# Mutations in a nanobody designed against an MmcQ/YjbR family DNA-binding protein

Sequence of the target, an MmcQ/YjbR family DNA-binding protein: MINRNEIFAYVKEKFDSEPDYPWLKFPNYAVLRHNGNGKWYGLIMNVPRIKLGLSGEGSIDIINLKCDPGFNSLLRNEQGILPAYHMNKEHWITIVLDSLFPKEEIYNLINWSYDLTK

Starting nanobody, numbered sequentially along the chain: QVQLQESGGGLVQAGGSLRLSCAASGTIASFFLDGWYRQAPGKQREWVAGINYRGIIDYADFVKGRFTISRDNAKNTVFLQMNSLKPEDTAVYYCNRLYFSGLRPYNPWGKGTQVTVSS

All structures and binding outcomes described here were computed, and none was measured.

## Arginine 54 to tyrosine

In CDR2 of the binder, Arg54 formed a salt bridge with the target's Glu78. Swapped into the starting design, tyrosine was predicted to impair binding severely. The mutant could not be placed reliably on the target, probably because a neutral ring cannot supply the positive charge that paired with the glutamate.

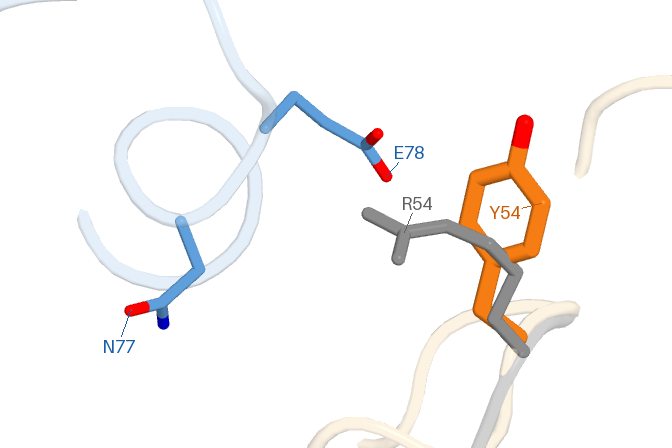
Arginine 54 to tyrosine, laid onto the earlier pose near Asn77 and Glu78, with the old side chain gray, the new one orange and target residues blue. Only one of the repeated predictions is pictured each time, with dashes for its possible hydrogen bonds; only those that persist from model to model count as bonds in the text.

## Glycine 50 to methionine

The binder's Gly50, also in CDR2, only grazed the target's Leu74. With methionine engineered in, the nanobody was expected to be a much looser partner. No dependable complex emerged, suggesting that there was too little room for a long side chain.

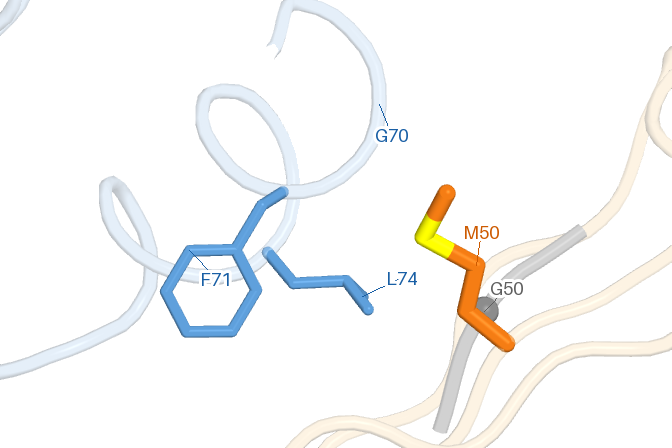
Glycine 50 to methionine, with target residues Gly70, Phe71 and Leu74.

## Arginine 54 to lysine

Another mutant replaced the binder's Arg54, the salt-bridge partner of target Glu78, with lysine. It was classed as affinity-enhancing in the predictions and became the working design. Lysine kept the salt bridge, which, beside the tyrosine result, pointed to a need for positive charge. The contacts did not explain its advantage over arginine.

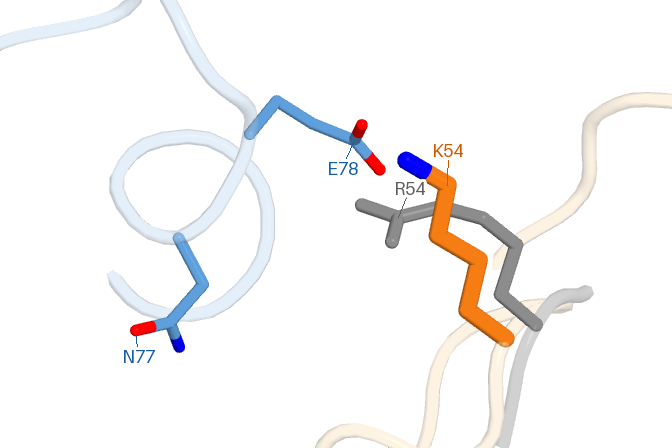
Arginine 54 to lysine, with target residues Asn77 and Glu78.

## Aspartate 58 to glycine

In CDR2, the binder's Asp58 made a hydrogen bond to the target's Ser73. With glycine there, predicted affinity fell sharply. Gly58 only brushed target Leu74, and a new hydrogen bond from framework Tyr37 to target Asp68 did not compensate. Removing the side chain may have left Ser73 uncovered or made the binder's strand too flexible.

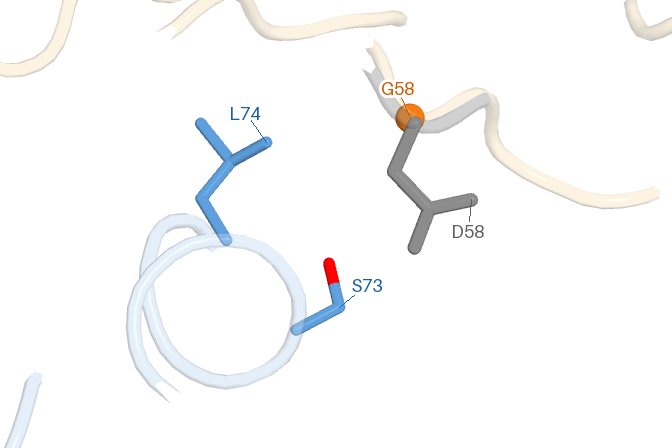
Aspartate 58 to glycine, with target residues Ser73 and Leu74.

## Leucine 103 to tyrosine

Leu103, in the binder's CDR3, engaged the target's Asn111 through a backbone hydrogen bond. Introduced into the working design, tyrosine boosted modelled binding and was carried forward. It preserved the backbone bond, lay against target Glu104 and Tyr107, and formed a hydrogen bond with Glu104. A ring tipped with a hydroxyl probably suited this helical surface because it offered both packing and a polar partner.

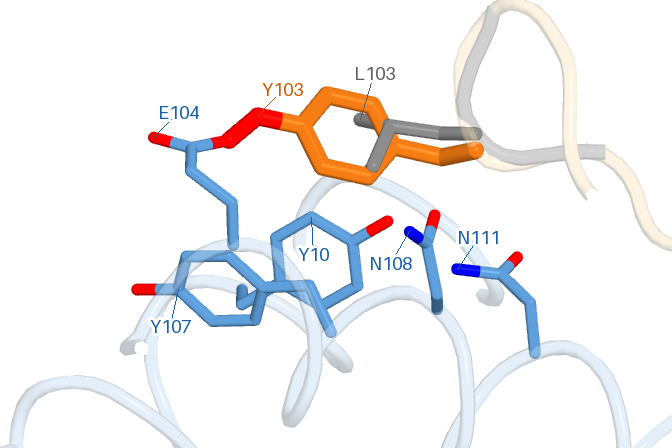
Leucine 103 to tyrosine, with target residues Tyr10, Glu104, Tyr107, Asn108 and Asn111.

## Leucine 98 to tyrosine

The binder's Leu98, in CDR3, rested against two aromatic target residues, Phe71 and Trp112. Tyrosine was expected to make the nanobody a far weaker partner. The prediction gave no trustworthy binding mode, perhaps because a rigid ring fitted poorly into the space that leucine had filled.

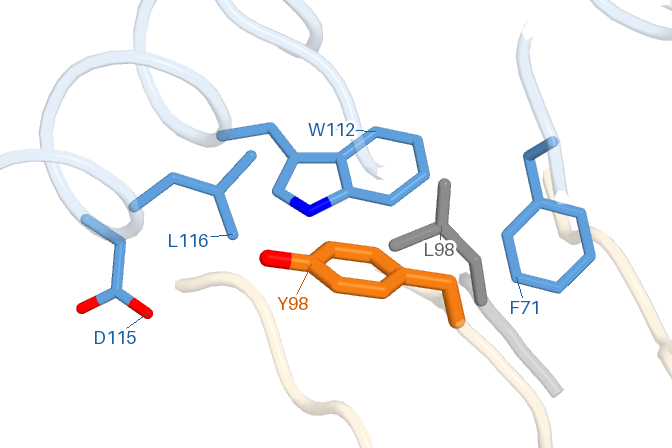
Leucine 98 to tyrosine, with target residues Phe71, Trp112, Asp115 and Leu116.

## Proline 105 to lysine

Further along CDR3, Pro105 sat against the target's Asn111, Trp112 and Asp115. The lysine mutant was computed to be strongly affinity-lowering. Although lysine could in principle pair with Asp115, no convincing complex formed. Proline's compact ring and its restraint of the loop backbone probably mattered more.

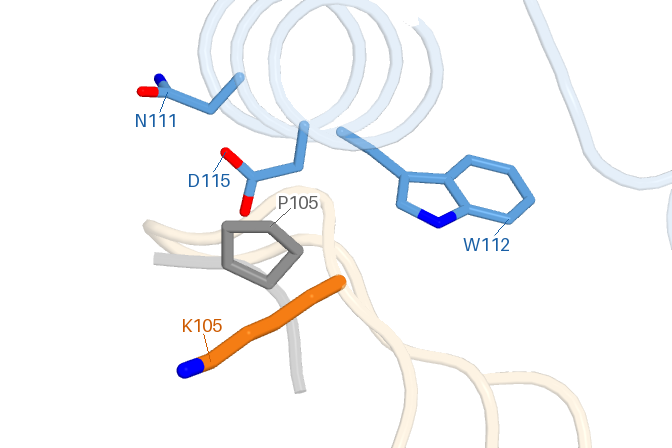
Proline 105 to lysine, laid onto the earlier pose beside target residues Asn111, Trp112 and Asp115.

## Isoleucine 57 to leucine

The binder's Ile57, in CDR2, made only marginal contact with target Leu74. Under the change to leucine, predicted affinity held about steady, and the working design kept isoleucine. Leucine touched the same residue just as lightly, consistent with an exchange of similar side chains at a peripheral position.

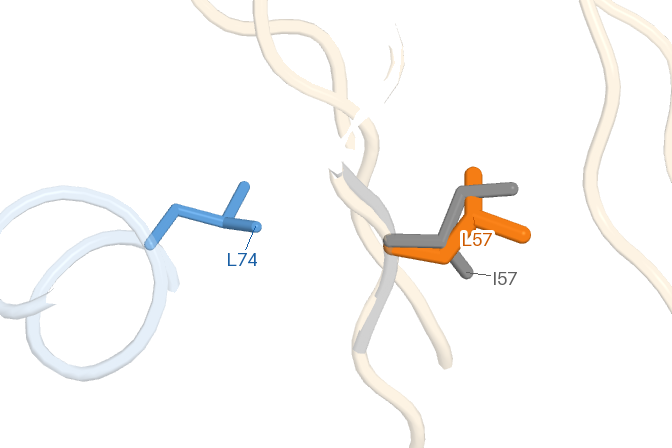
Isoleucine 57 to leucine, with target residue Leu74.

## Asparagine 52 to serine, isoleucine 56 to valine and arginine 104 to lysine

In the working design's CDR2, Asn52 lightly touched target Leu74 and Glu78, while Ile56 leaned on target Asn77. Arg104, in CDR3, had no persistent contact. Swapped in together, serine, valine and lysine improved predicted binding, and all three were retained.

Ser52 grazed only Leu74, Val56 still met Asn77, and Lys104 remained unengaged. Smaller side chains may have let CDR2 settle more comfortably, but no new contact explained the gain, and it could not be assigned to any one mutation.

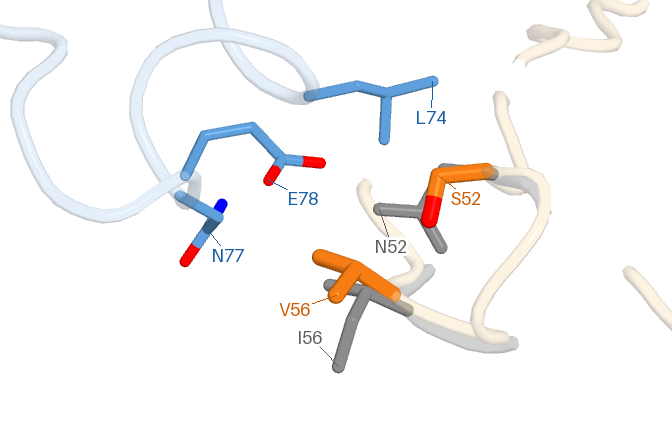
Isoleucine 56 to valine and asparagine 52 to serine, with target residues Leu74, Asn77 and Glu78.

## Leucine 33 to phenylalanine, tyrosine 103 to arginine and proline 105 to tryptophan

Leu33, in the binder's CDR1, covered the target's hydrophobic Phe71, Leu74 and Leu75. In CDR3, Tyr103 engaged target Glu104 and Tyr107, and Pro105 met target Asn111, Trp112 and Asp115. With all three replaced, the nanobody was modelled as a much looser partner. It had no well-defined position on the target. Crowding or the loss of tyrosine's packing could have contributed, but this mutant could not separate the causes.

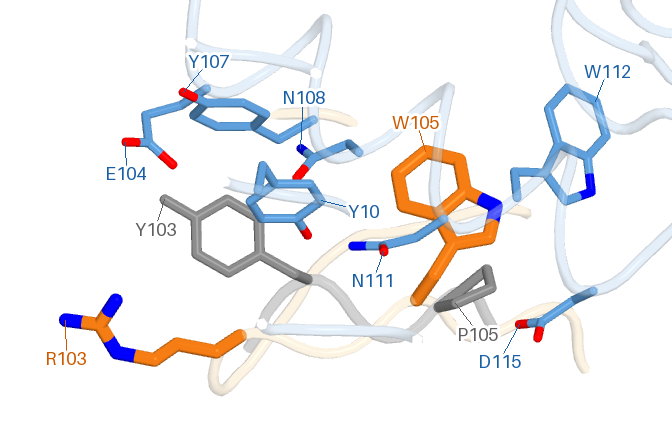
Proline 105 to tryptophan and tyrosine 103 to arginine, with target residues including Glu104, Tyr107, Asn111, Trp112 and Asp115.

## Phenylalanine 100 to asparagine

The binder's Phe100, in CDR3, lay against the target's Asn108 and Trp112. The asparagine mutant was predicted to lower affinity greatly. No reliable complex was obtained, plausibly because a small polar amide could not replace the broad nonpolar face presented to the tryptophan.

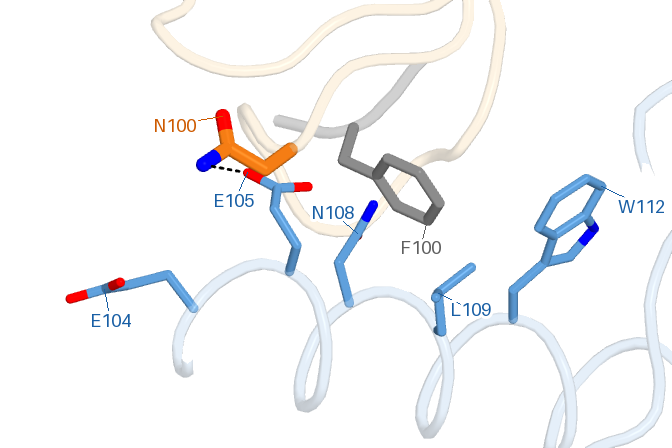
Phenylalanine 100 to asparagine, with target residues Glu104, Glu105, Asn108, Leu109 and Trp112.

## Proline 105 to tryptophan

Tryptophan was next introduced alone at the binder's Pro105, which contacted target Asn111, Trp112 and Asp115. Computed affinity dropped steeply, and the mutant found no convincing placement. This mutation could therefore have accounted for the earlier triple mutant's loss, leaving its two companions unresolved. That both lysine and tryptophan fared badly suggested a need for proline's small size or rigidity.

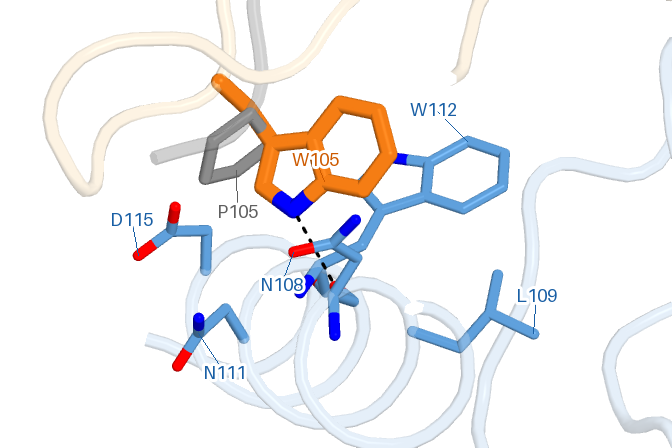
Proline 105 to tryptophan, with target residues Asn108, Leu109, Asn111, Trp112 and Asp115.

## Aspartate 34 to alanine, serine 52 to asparagine and tyrosine 53 to arginine

The binder's Asp34, in CDR1, skimmed target Phe71 and Leu74, and Ser52 skimmed Leu74. Tyr53, in CDR2, lay against target Glu78 and formed a hydrogen bond with it. Introduced together, the three mutations severely impaired predicted binding and left the complex uncertain. Asparagine had been accommodated at position 52 in earlier designs, so the loss of Asp34 or Tyr53 seemed the likelier cause, though neither mutation was isolated.

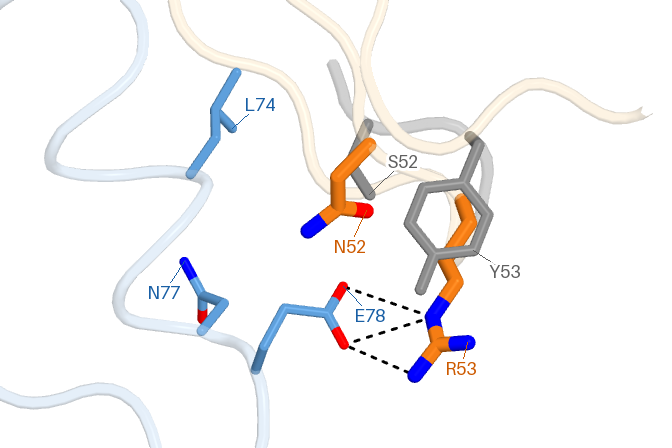
Tyrosine 53 to arginine and serine 52 to asparagine, with target residues Leu74, Asn77 and Glu78.

## Aspartate 58 to arginine

The binder's Asp58 both rested on target Ser73 and made a hydrogen bond to it. With arginine in its place, the nanobody was expected to be an essentially unchanged partner, and aspartate was kept. Arg58 lost the hydrogen bond but lay along target Ser73 and Leu74. Taken with the glycine result, this implied that having a side chain against the helix mattered more than its charge or that particular bond.

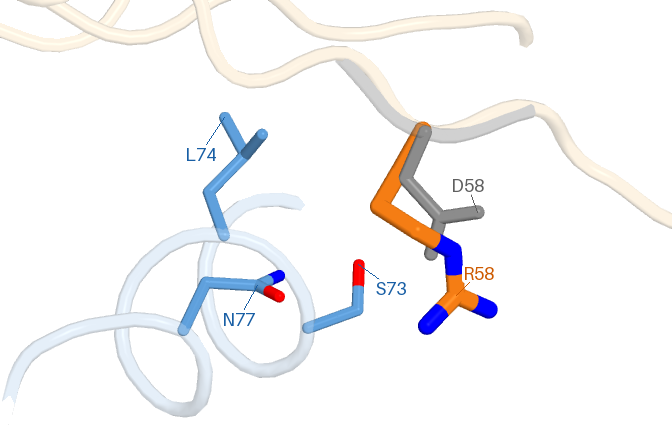
Aspartate 58 to arginine, with target residues Ser73, Leu74 and Asn77.

## Aspartate 34 to tryptophan

Asp34 of the binder had only glancing contact with the target's Phe71 and Leu74. The tryptophan mutant was classed as markedly affinity-lowering in the predictions, with no credible bound arrangement. Despite the hydrophobic neighbors, the indole may have been too bulky, or the aspartate may have helped to shape the binder's own loops.

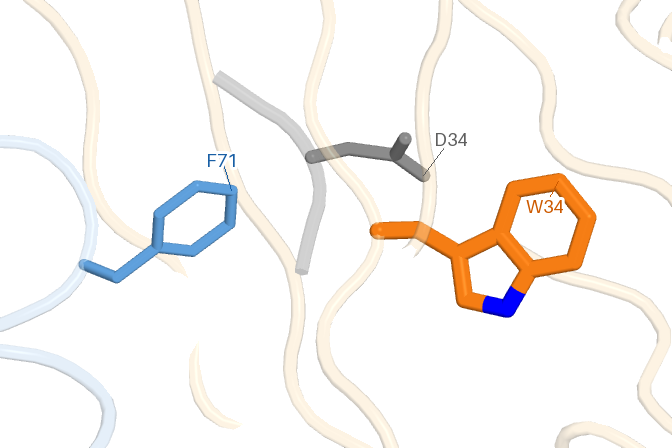
Aspartate 34 to tryptophan, with target residue Phe71.

## Leucine 98 to phenylalanine

The binder's Leu98 bridged target Phe71 and Trp112. Under the change to phenylalanine, modelled affinity went down substantially. Phe98 still touched both residues, so the contacts alone did not explain the loss. Since tyrosine had also fared badly, the difficulty probably lay in the size and flat shape of the ring, and not simply in a hydroxyl.

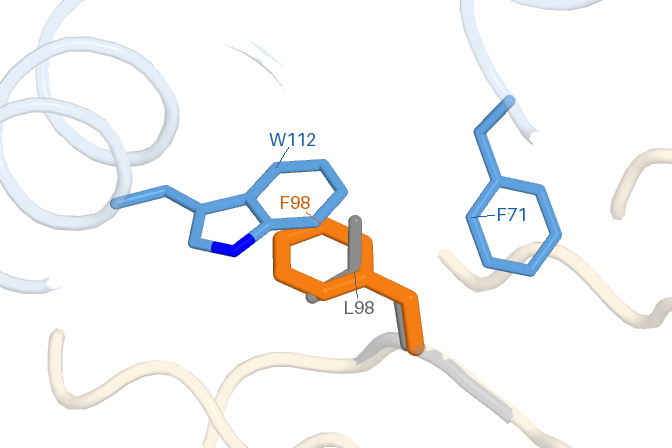
Leucine 98 to phenylalanine, with target residues Phe71 and Trp112.

## The final design and the preferences of the target

The best design carried five mutations: asparagine 52 to serine, arginine 54 to lysine, isoleucine 56 to valine, leucine 103 to tyrosine and arginine 104 to lysine. Its predicted binding was far better than that of the starting nanobody, and its interface was modelled with confidence.

Final sequence: QVQLQESGGGLVQAGGSLRLSCAASGTIASFFLDGWYRQAPGKQREWVAGISYKGVIDYADFVKGRFTISRDNAKNTVFLQMNSLKPEDTAVYYCNRLYFSGYKPYNPWGKGTQVTVSS

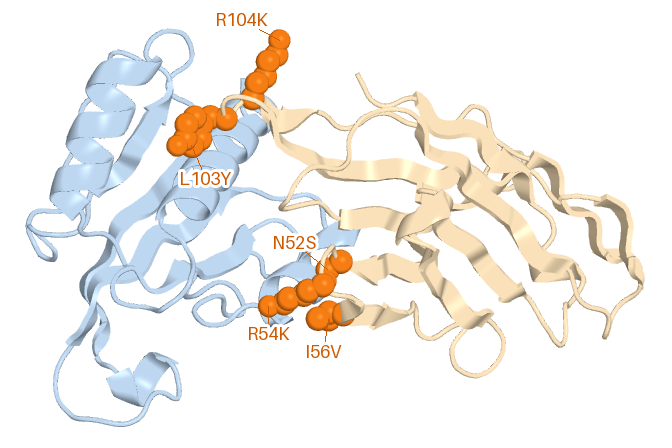
The whole final complex, with the target pale blue, the binder pale orange and side chains that differ from the start as orange spheres.

The predictions favored a closely fitted hydrophobic center. In CDR3, this meant leucine at 98 against target Phe71 and Trp112, a broad nonpolar side chain such as phenylalanine at 100, and proline at 105. The binder's Phe31 and Leu33 covered the patch around target Leu75, and framework Trp47 met target Gly70, although none of these three was varied alone.

Around this center, the predictions favored a positive charge at binder position 54, preferably lysine, facing target Glu78, which the binder's Tyr53 also engaged. They preferred tyrosine to leucine at 103, where it reached target Glu104 and Tyr107. Position 58 accepted either aspartate or arginine against target Ser73, and Ser52, Val56 and Lys104 were supported only as a group. The changes to avoid, by these predictions, were added bulk at binder positions 34 and 50, aromatic rings at 98, a small polar residue at 100, large replacements for Pro105, loss of the charge at 54 and removal of the side chain at 58.